User: How can a nanobody grip a patch of loops and helices where greasy side chains lie among charged ones? My target is a bacterial SRPBCC family protein.

Target: MKKTDSKRVVREYRMVHKARPERIFPLLCPVREYDWIPLWRCELLYTQSGVAELGCVFRTDFGDQWGPETWVVSHYRPGEKIAFVRTGALRTTRYEVILEGDRDDTALTHLTWRQEITGLNPEGDKLVAAPGDEEFQAMMAALNEMLAYYLATGKSLSLAHAADKLREESAG

Starting nanobody: QVQLQESGGGLVQAGGSLRLSCAASGNTFSSFISGWYRQAPGKEREFVAAILTAETTEYADSVKGRFTISRDNAKNTVYLQMNSLKPEDTAVYYCASGFGRYWGQGTQVTVSS

Backbone model:
């Protein structure tokens, strides 16, 4: 059995949204993300329910340095937690989203998005070890705005509106 | 830090073509949605085109069929091919990445009638 020197990074982002967990949880789904993430695309390979479920399989390819990746829903507790194993040629990611109702205001929900990313070979290790936290935070901030907009309006935040909103935040 | 630099703007006759480029330095155009926006004098900035992958793109209705966005990850560059240009396409064109968190300084496109 071979000991490895693989690189690993953990990234985390916290969100607060004005909606109950049972409203938010179904949106954390490769089928439902078409409703609130602009340009979301995936290849849905297996689901019996038609949405995310334990053992659901889908594939993404964002045209980035990571290449195509396959996702398996590895944990599924409605209203509380969804987790995925997301893997491709260069890395495997343990990805989870945990929902907790606010202690003082039952209309609020806290989400914790956590990615544990492990390189699978020397090329993957180089990319995992490279700086990437600022890029991760920017991506999560955009998803935060998209989710908030969808929860408030029932519509996907247009790219024009997302750009204007994030530019105001950066300038401010 | 991502820094974006647009190029390829200029003066062109109506019906002509231009190709804009947006080069990124620092971090890559990796998993970000990247795109082009434009702003004409006295108007609000408006969406033109966005790309996630070569097969996953979005265009404003006013440019569909005339403009094509593409990306070359090896060169860390996003392109906007603009054909059949009209005077109403006159604007400063801005490259954006990271869902609008990173912006270039803009490149002027002027279409004369």
């Amino acid at each position: 059995m071979k000991k490895t020197d693989s690189k690993r990074v953990v990234r985390e982002y916290r969100m607060v949204h004005k909606a109950r967990p049972e409203r938010i949880f179904p949106l954390l789904c490769p089928v439902r993300e078409y409703d609130w993430i602009p340009l979301w695309r995936c290849e849905l390979l297996y689901t019996q329910s038609g949405v995310a479920e334990l053992g659901c399989v889908f594939r993404t390819d964002f045209g980035d340095q990571w290449g195509p990746e396959t996702w398996v829903v590895s944990h599924y507790r409605p209203g509380e937690k969804i987790a995925f194993v997301r893997t491709g040629a260069l890395r495997t990611t343990r990805y989870e989203v945990i929902l907790e109702g606010d202690r003082d205001d039952t209309a609020l929900t806290h989400l914790t998005w956590r990615q544990e990313i492990t390189g699978l070979n020397p090329e993957g290790d180089k990319l995992v070890a490279a700086p990437g936290d600022e890029e991760f935070q920017a991506m999560m901030a955009a998803l935060n705005e998209m989710l908030a907009y969808y929860l408030a309006t029932g519509k996907s935040l247009s790219l024009a509106h997302a750009a204007d909103k994030l530019r105001e935040e950066s300038a401010g | 830090q991502v820094q974006l630099q647009e190029s390829g703007g200029g003066l062109v006759q109506a019906g002509g073509s231009l190709r804009l480029s947006c080069a990124a330095s620092g971090n890559t155009f990796s998993s970000f949605i990247s795109g082009w926006y434009r702003q004409a004098p006295g108007k609000e900035r408006e969406f033109v085109a966005a790309i996630l992958t070569a097969e996953t793109t979005e265009y404003a209705d006013s440019v569909k069929g005339r403009f094509t966005i593409s990306r070359d990850n090896a060169k860390n560059t996003v392109y906007l091919q603009m054909n059949s240009l009209k005077p109403e396409d006159t604007a400063v064109y801005y490259c954006a990445s990271g869902f609008g968190r990173y912006w270039g300084q803009g490149t002027q496109v002027t279409v004369s009638s």

Model: It has to bury the greasy groups without stranding polar ones. Initially, binder Ile33 and Leu52 touch target Leu39, binder Phe99 meets the target helix at Ala142 and Met146, and the framework covers target Leu159. Numbering is sequential, not an antibody scheme. All structures and outcomes here are computed, with no experiment behind them.

User: Is the mutant with threonine 56 to serine and glycine 100 to leucine tighter or looser?

Model: Far tighter, by prediction, so both swaps stay. Ser56 adds a hydrogen bond to the target's Leu39 backbone, and Leu100 rests on target Ala162 and Leu166, where glycine hardly reached. Either could be responsible.

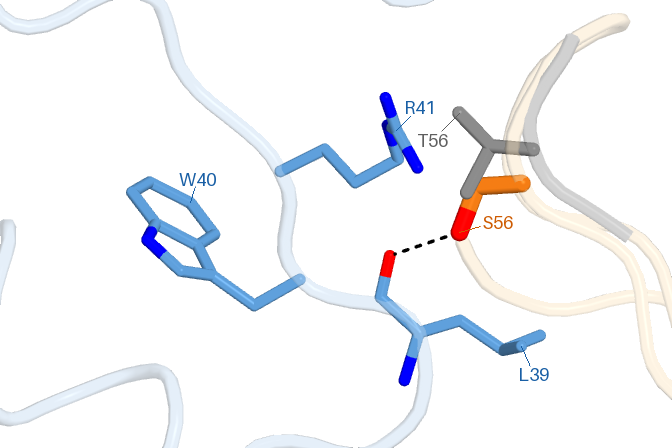
Threonine 56 to serine beside target Leu39, Trp40 and Arg41, with the old side chain gray, the new orange and the target blue. Only one of the repeated predictions is pictured each time, with dashes for its possible hydrogen bonds; the description keeps to bonds found in a majority of the models.

User: Does arginine 101 to histidine bind more tightly or more loosely than the best design so far?

Model: More tightly in the model, and it carries forward. Both side chains touch target Ala138, so the local contacts don't explain the gain.

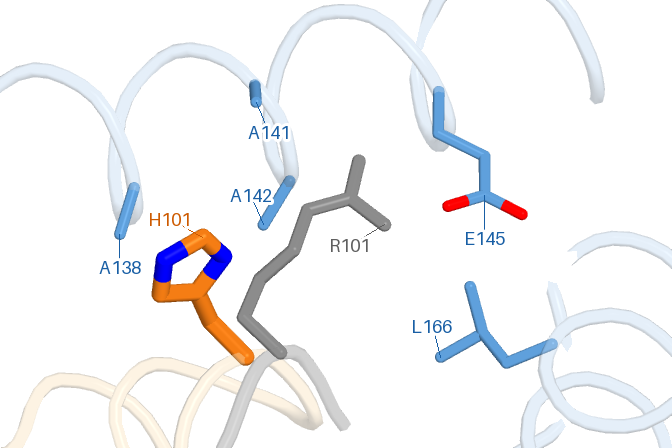
Arginine 101 to histidine near target Ala138, Ala142 and Leu166.

User: Alanine 54 to phenylalanine, phenylalanine 99 to glycine and histidine 101 to arginine: keep or toss?

Model: Toss; predicted binding is far worse, with no reliable placement. The mutant gives up Phe99, which lay against target Ala142, Met146 and Leu159, but no single swap can be blamed.

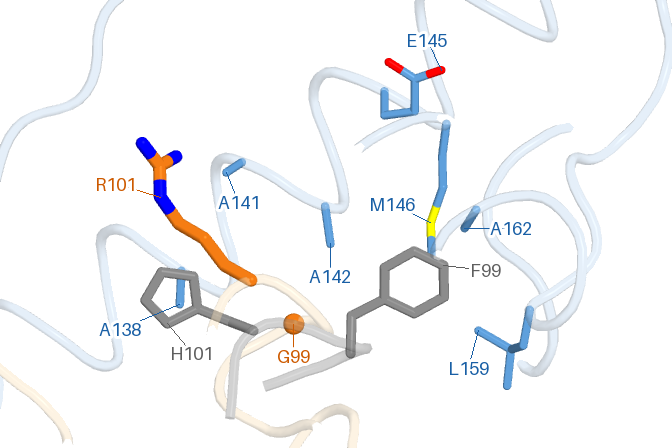
Phenylalanine 99 to glycine and histidine 101 to arginine near target Ala138, Ala142 and Met146.

User: With those same three swaps plus leucine 52 to glycine, is it tighter or looser?

Model: Predicted tighter than the best design so far, and all four stay. Where alanine had no steady contact, Phe54 spreads over target Arg41 to Glu43 and Arg59 to Asp61, bonding backbone to backbone with Asp61. Arg101 now reaches target Leu166 and Glu168. Only Gly52 separates this from the previous mutant, so shedding leucine, despite its contacts with target Leu39 and Phe62, probably gives CDR2 room to settle.

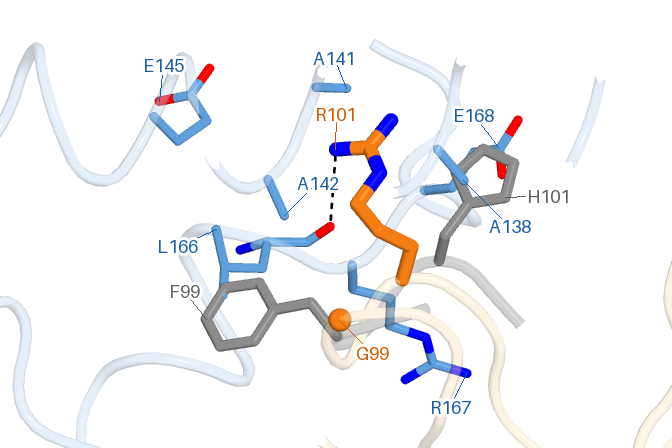
Histidine 101 to arginine and phenylalanine 99 to glycine near target Ala142, Leu166 and Glu168.

User: How does binding change with asparagine 27 to aspartate, phenylalanine 29 to leucine, threonine 57 to tyrosine and tyrosine 102 to phenylalanine?

Model: It is expected to be about the same, so none is adopted. Phe102 loses tyrosine's hydrogen bond to the target's Glu134 backbone but lies against Glu134 and Glu135. Leu29 preserves a backbone bond to target Glu135, Asp27 shifts from target Ala130 to Pro131, and position 57 stays peripheral.

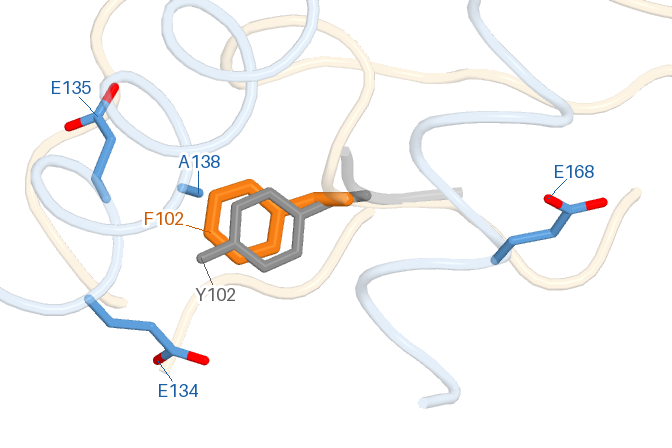
Tyrosine 102 to phenylalanine beside target Glu134, Glu135 and Ala138.

User: Keep or toss threonine 28 to isoleucine, isoleucine 33 to tyrosine and arginine 101 to glutamate?

Model: Toss; modelled binding worsens greatly. Glu101 retains only target Ala138, losing arginine's bonds to Leu166 and Glu168, plausibly because it is shorter and shares Glu168's charge. Tyr33 also trades target Pro38 for Met146 and Leu159, while Ile28 makes only glancing contact.

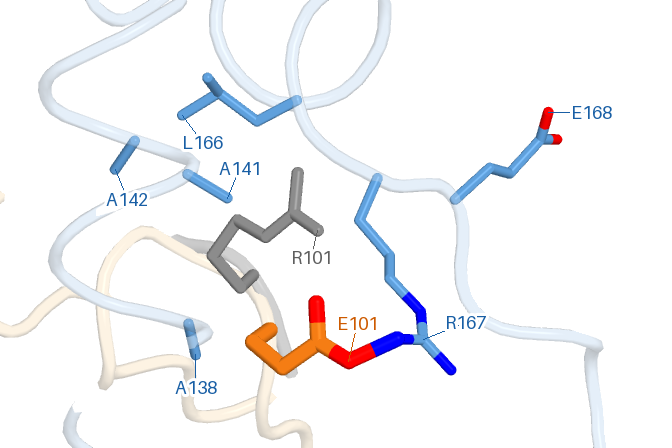
Arginine 101 to glutamate near target Ala138, Leu166 and Glu168.

User: Tighter or looser with asparagine 27 to aspartate, threonine 28 to arginine, serine 56 to tryptophan and tyrosine 102 to arginine?

Model: Far looser, as predicted, with no dependable pose. Tryptophan cannot reproduce the hydroxyl that Ser56 offers the target's Leu39 backbone, and Tyr102's ring leaves target Ala138, but the cause is unresolved.

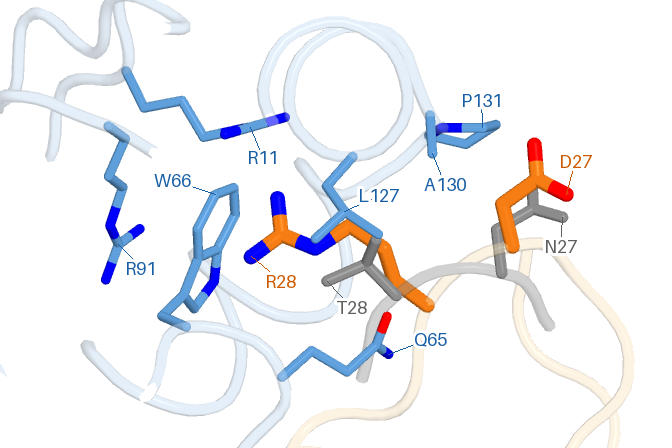
Threonine 28 to arginine and asparagine 27 to aspartate near target Gln65, Ala130 and Pro131.

User: What about phenylalanine 29 to tyrosine, glycine 52 to alanine, glutamate 58 to alanine and leucine 100 to glycine?

Model: It is expected to bind much more loosely, and its placement is uncertain. Even a methyl might crowd position 52, and glycine removes Leu100's contact with target Leu166, though neither effect is isolated.

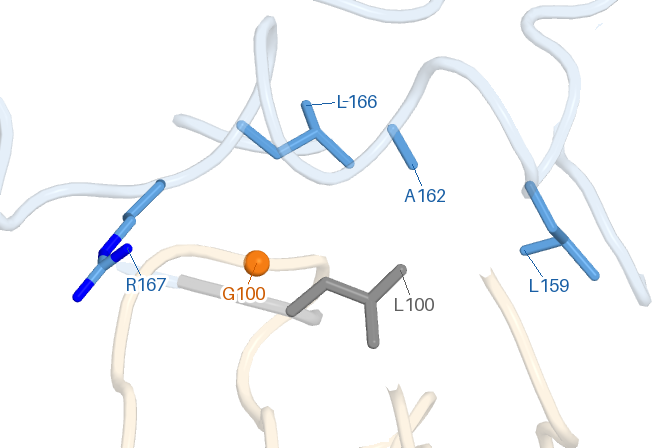
Leucine 100 to glycine near target Ala162 and Leu166.

User: Phenylalanine 32 to leucine, isoleucine 33 to phenylalanine, alanine 50 to leucine and arginine 101 to tyrosine: keep or toss?

Model: Toss; computed binding worsens. Leu32 still touches target Met139 and Leu143 but loses Ile37 and Phe62, and Tyr101 lets go of target Leu166 and Glu168. The bulkier Phe33 and Leu50 both reach target Leu39, yet binder Thr53 loses its backbone pairing there. Extra greasy contact apparently doesn't compensate.

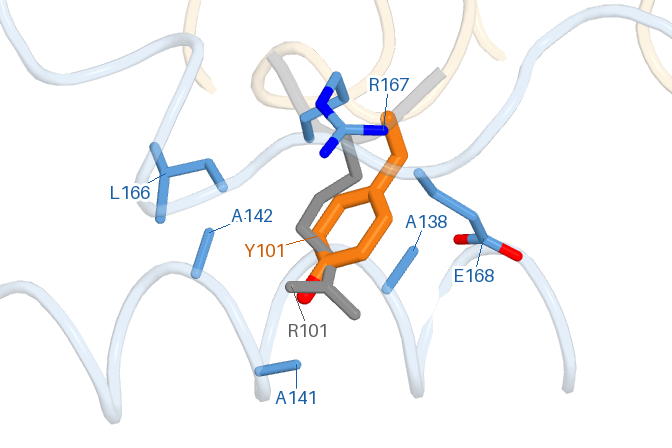
Arginine 101 to tyrosine near target Ala138, Leu166 and Glu168.

User: Is serine 30 to threonine with leucine 100 to glutamate tighter or looser?

Model: Much looser in the prediction, without a trustworthy pose. Ser30 was hydrogen-bonded to target Asp64, which threonine could in principle manage. A charge replacing leucine against target Leu166 seems the likelier culprit.

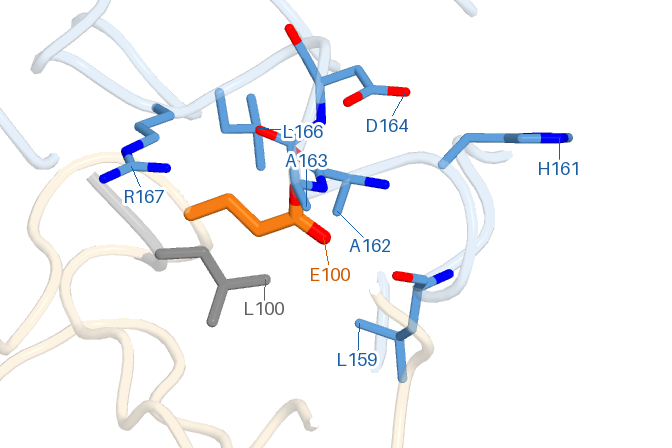
Leucine 100 to glutamate near target Ala162, Asp164 and Leu166.

User: Does glutamate 58 to glutamine bind more tightly or more loosely?

Model: Neither; it is modelled to bind about as well, and glutamate stays. Both lean on target Leu159, suggesting the charge matters little.

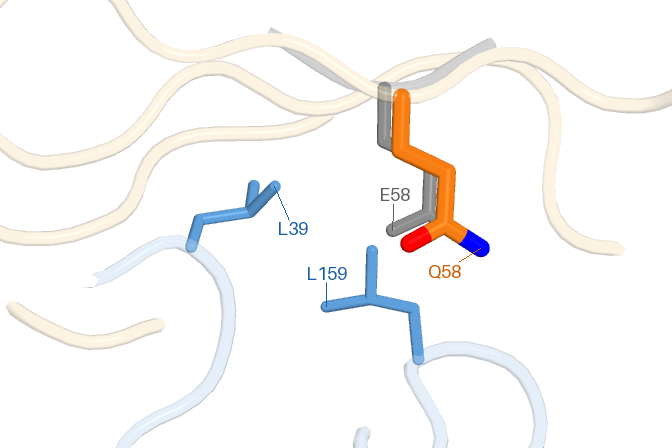
Glutamate 58 to glutamine beside target Leu39 and Leu159.

User: Keep or toss glycine 52 to phenylalanine?

Model: Toss; predicted binding falls sharply and no convincing complex forms. Glycine only grazes target Leu39, but that need not mean spare room. With Phe54 in place, this position seems to need glycine's smallness or flexibility.

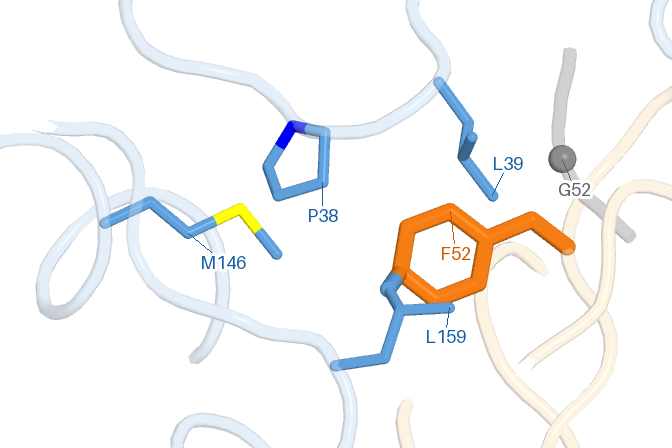
Glycine 52 to phenylalanine near target Pro38, Leu39 and Met146.

User: Is threonine 53 to valine tighter or looser?

Model: Far looser by computation, with no settled pose. Thr53 touches target Trp40 and Phe62 and hydrogen-bonds to the backbone of Leu39 and Arg41. Valine has nearly the same shape but no hydroxyl, so those bonds are probably what matters.

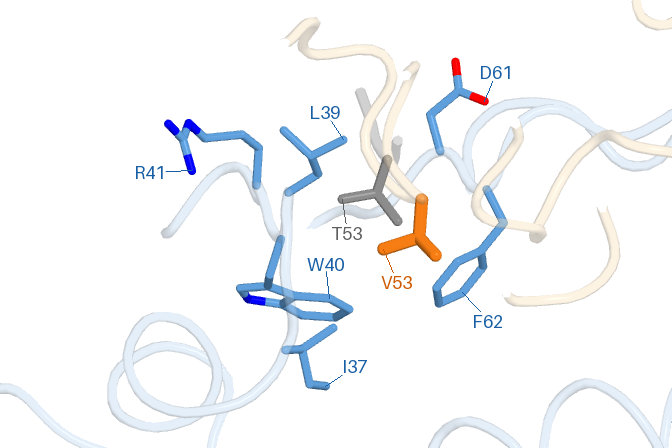
Threonine 53 to valine among target Leu39, Trp40, Arg41 and Phe62.

User: How does binding fare with asparagine 27 to arginine, phenylalanine 29 to glutamate and leucine 100 to isoleucine?

Model: It is predicted to loosen. Arg27 gains a bond to the target's Pro131 backbone but approaches target Arg11, a like charge. Glu29 loses the backbone bond to target Glu135, and Ile100 moves from target Leu166 to Ala162. Any of these could contribute.

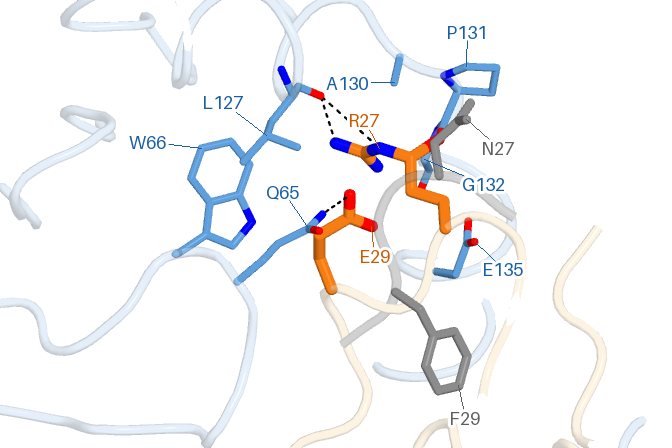
Asparagine 27 to arginine and phenylalanine 29 to glutamate near target Trp66, Pro131 and Glu135.

User: Serine 31 to glutamate and phenylalanine 54 to isoleucine: keep or toss?

Model: Toss; expected binding is far worse, and the pose is unreliable. Isoleucine probably cannot cover the broad target patch from Arg41 to Asp61 as a flat ring does. Glu31 also replaces a serine bonded to the target's Gly63 backbone, bringing negative charge near Asp64.

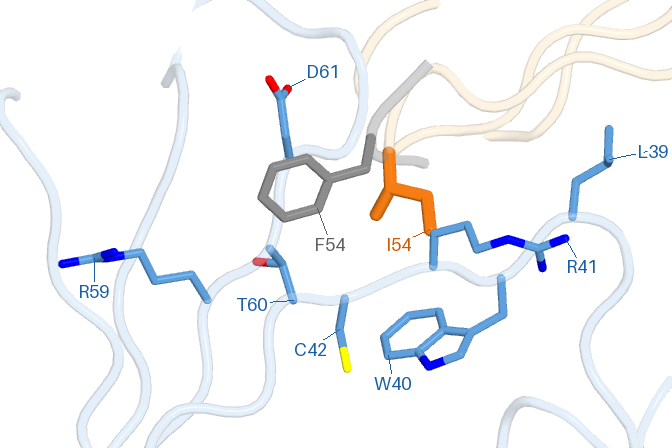
Phenylalanine 54 to isoleucine near target Arg41, Arg59 and Asp61.

User: Tighter or looser with serine 30 to leucine, glutamate 58 to serine and glycine 98 to valine?

Model: Tighter, by prediction, and all three stay. Val98 meets target Glu135 and Met139, whereas glycine only brushed Ala138. Leu30 gives up the bond to target Asp64, and Ser58 draws back from target Leu159. Filling space at 98 is the plausible gain, though it is not isolated.

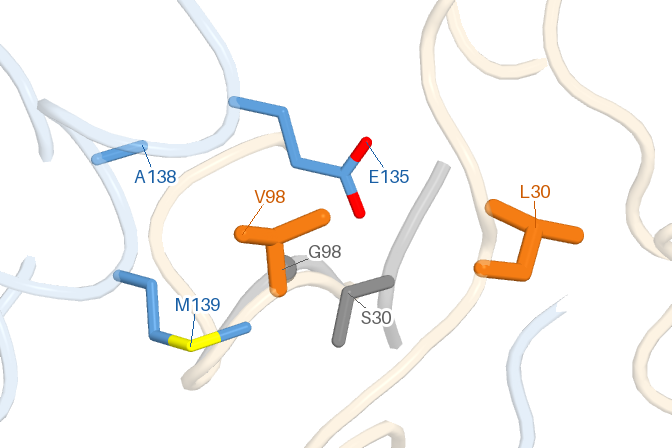
Serine 30 to leucine and glycine 98 to valine, with target Glu135, Ala138 and Met139.

User: Which design is best overall?

Model: That last mutant, confidently placed and predicted to bind far better than the start.

Its sequence: QVQLQESGGGLVQAGGSLRLSCAASGNTFLSFISGWYRQAPGKEREFVAAIGTFESTSYADSVKGRFTISRDNAKNTVYLQMNSLKPEDTAVYYCASVGLRYWGQGTQVTVSS

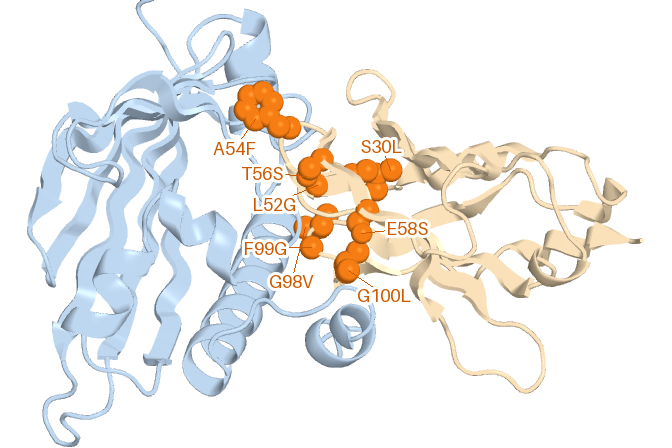
The whole final complex, target pale blue and binder pale orange, with side chains that differ from the start as orange spheres.

User: So what does this target want from a binder?

Model: The predictions favor a CDR2 fitted closely to the target's backbone: glycine at 52, threonine at 53 and serine at 56 for hydrogen bonds around target Leu39, and an aromatic ring at 54 across target Arg41 and Asp61. Binder Phe32 fills the greasy patch around target Phe62, Met139 and Leu143, while framework Tyr37 and Phe47 hold target Leu159. In CDR3 they favor valine at 98 and, alongside this CDR2, arginine at 101, which ends up salt-bridged to target Glu168.

They argue most clearly against bulk at 52 and losing the hydroxyl at 53. From combined swaps only, they also discourage smaller aliphatic replacements for the rings at 32 and 54, and acidic side chains at 100 or 101.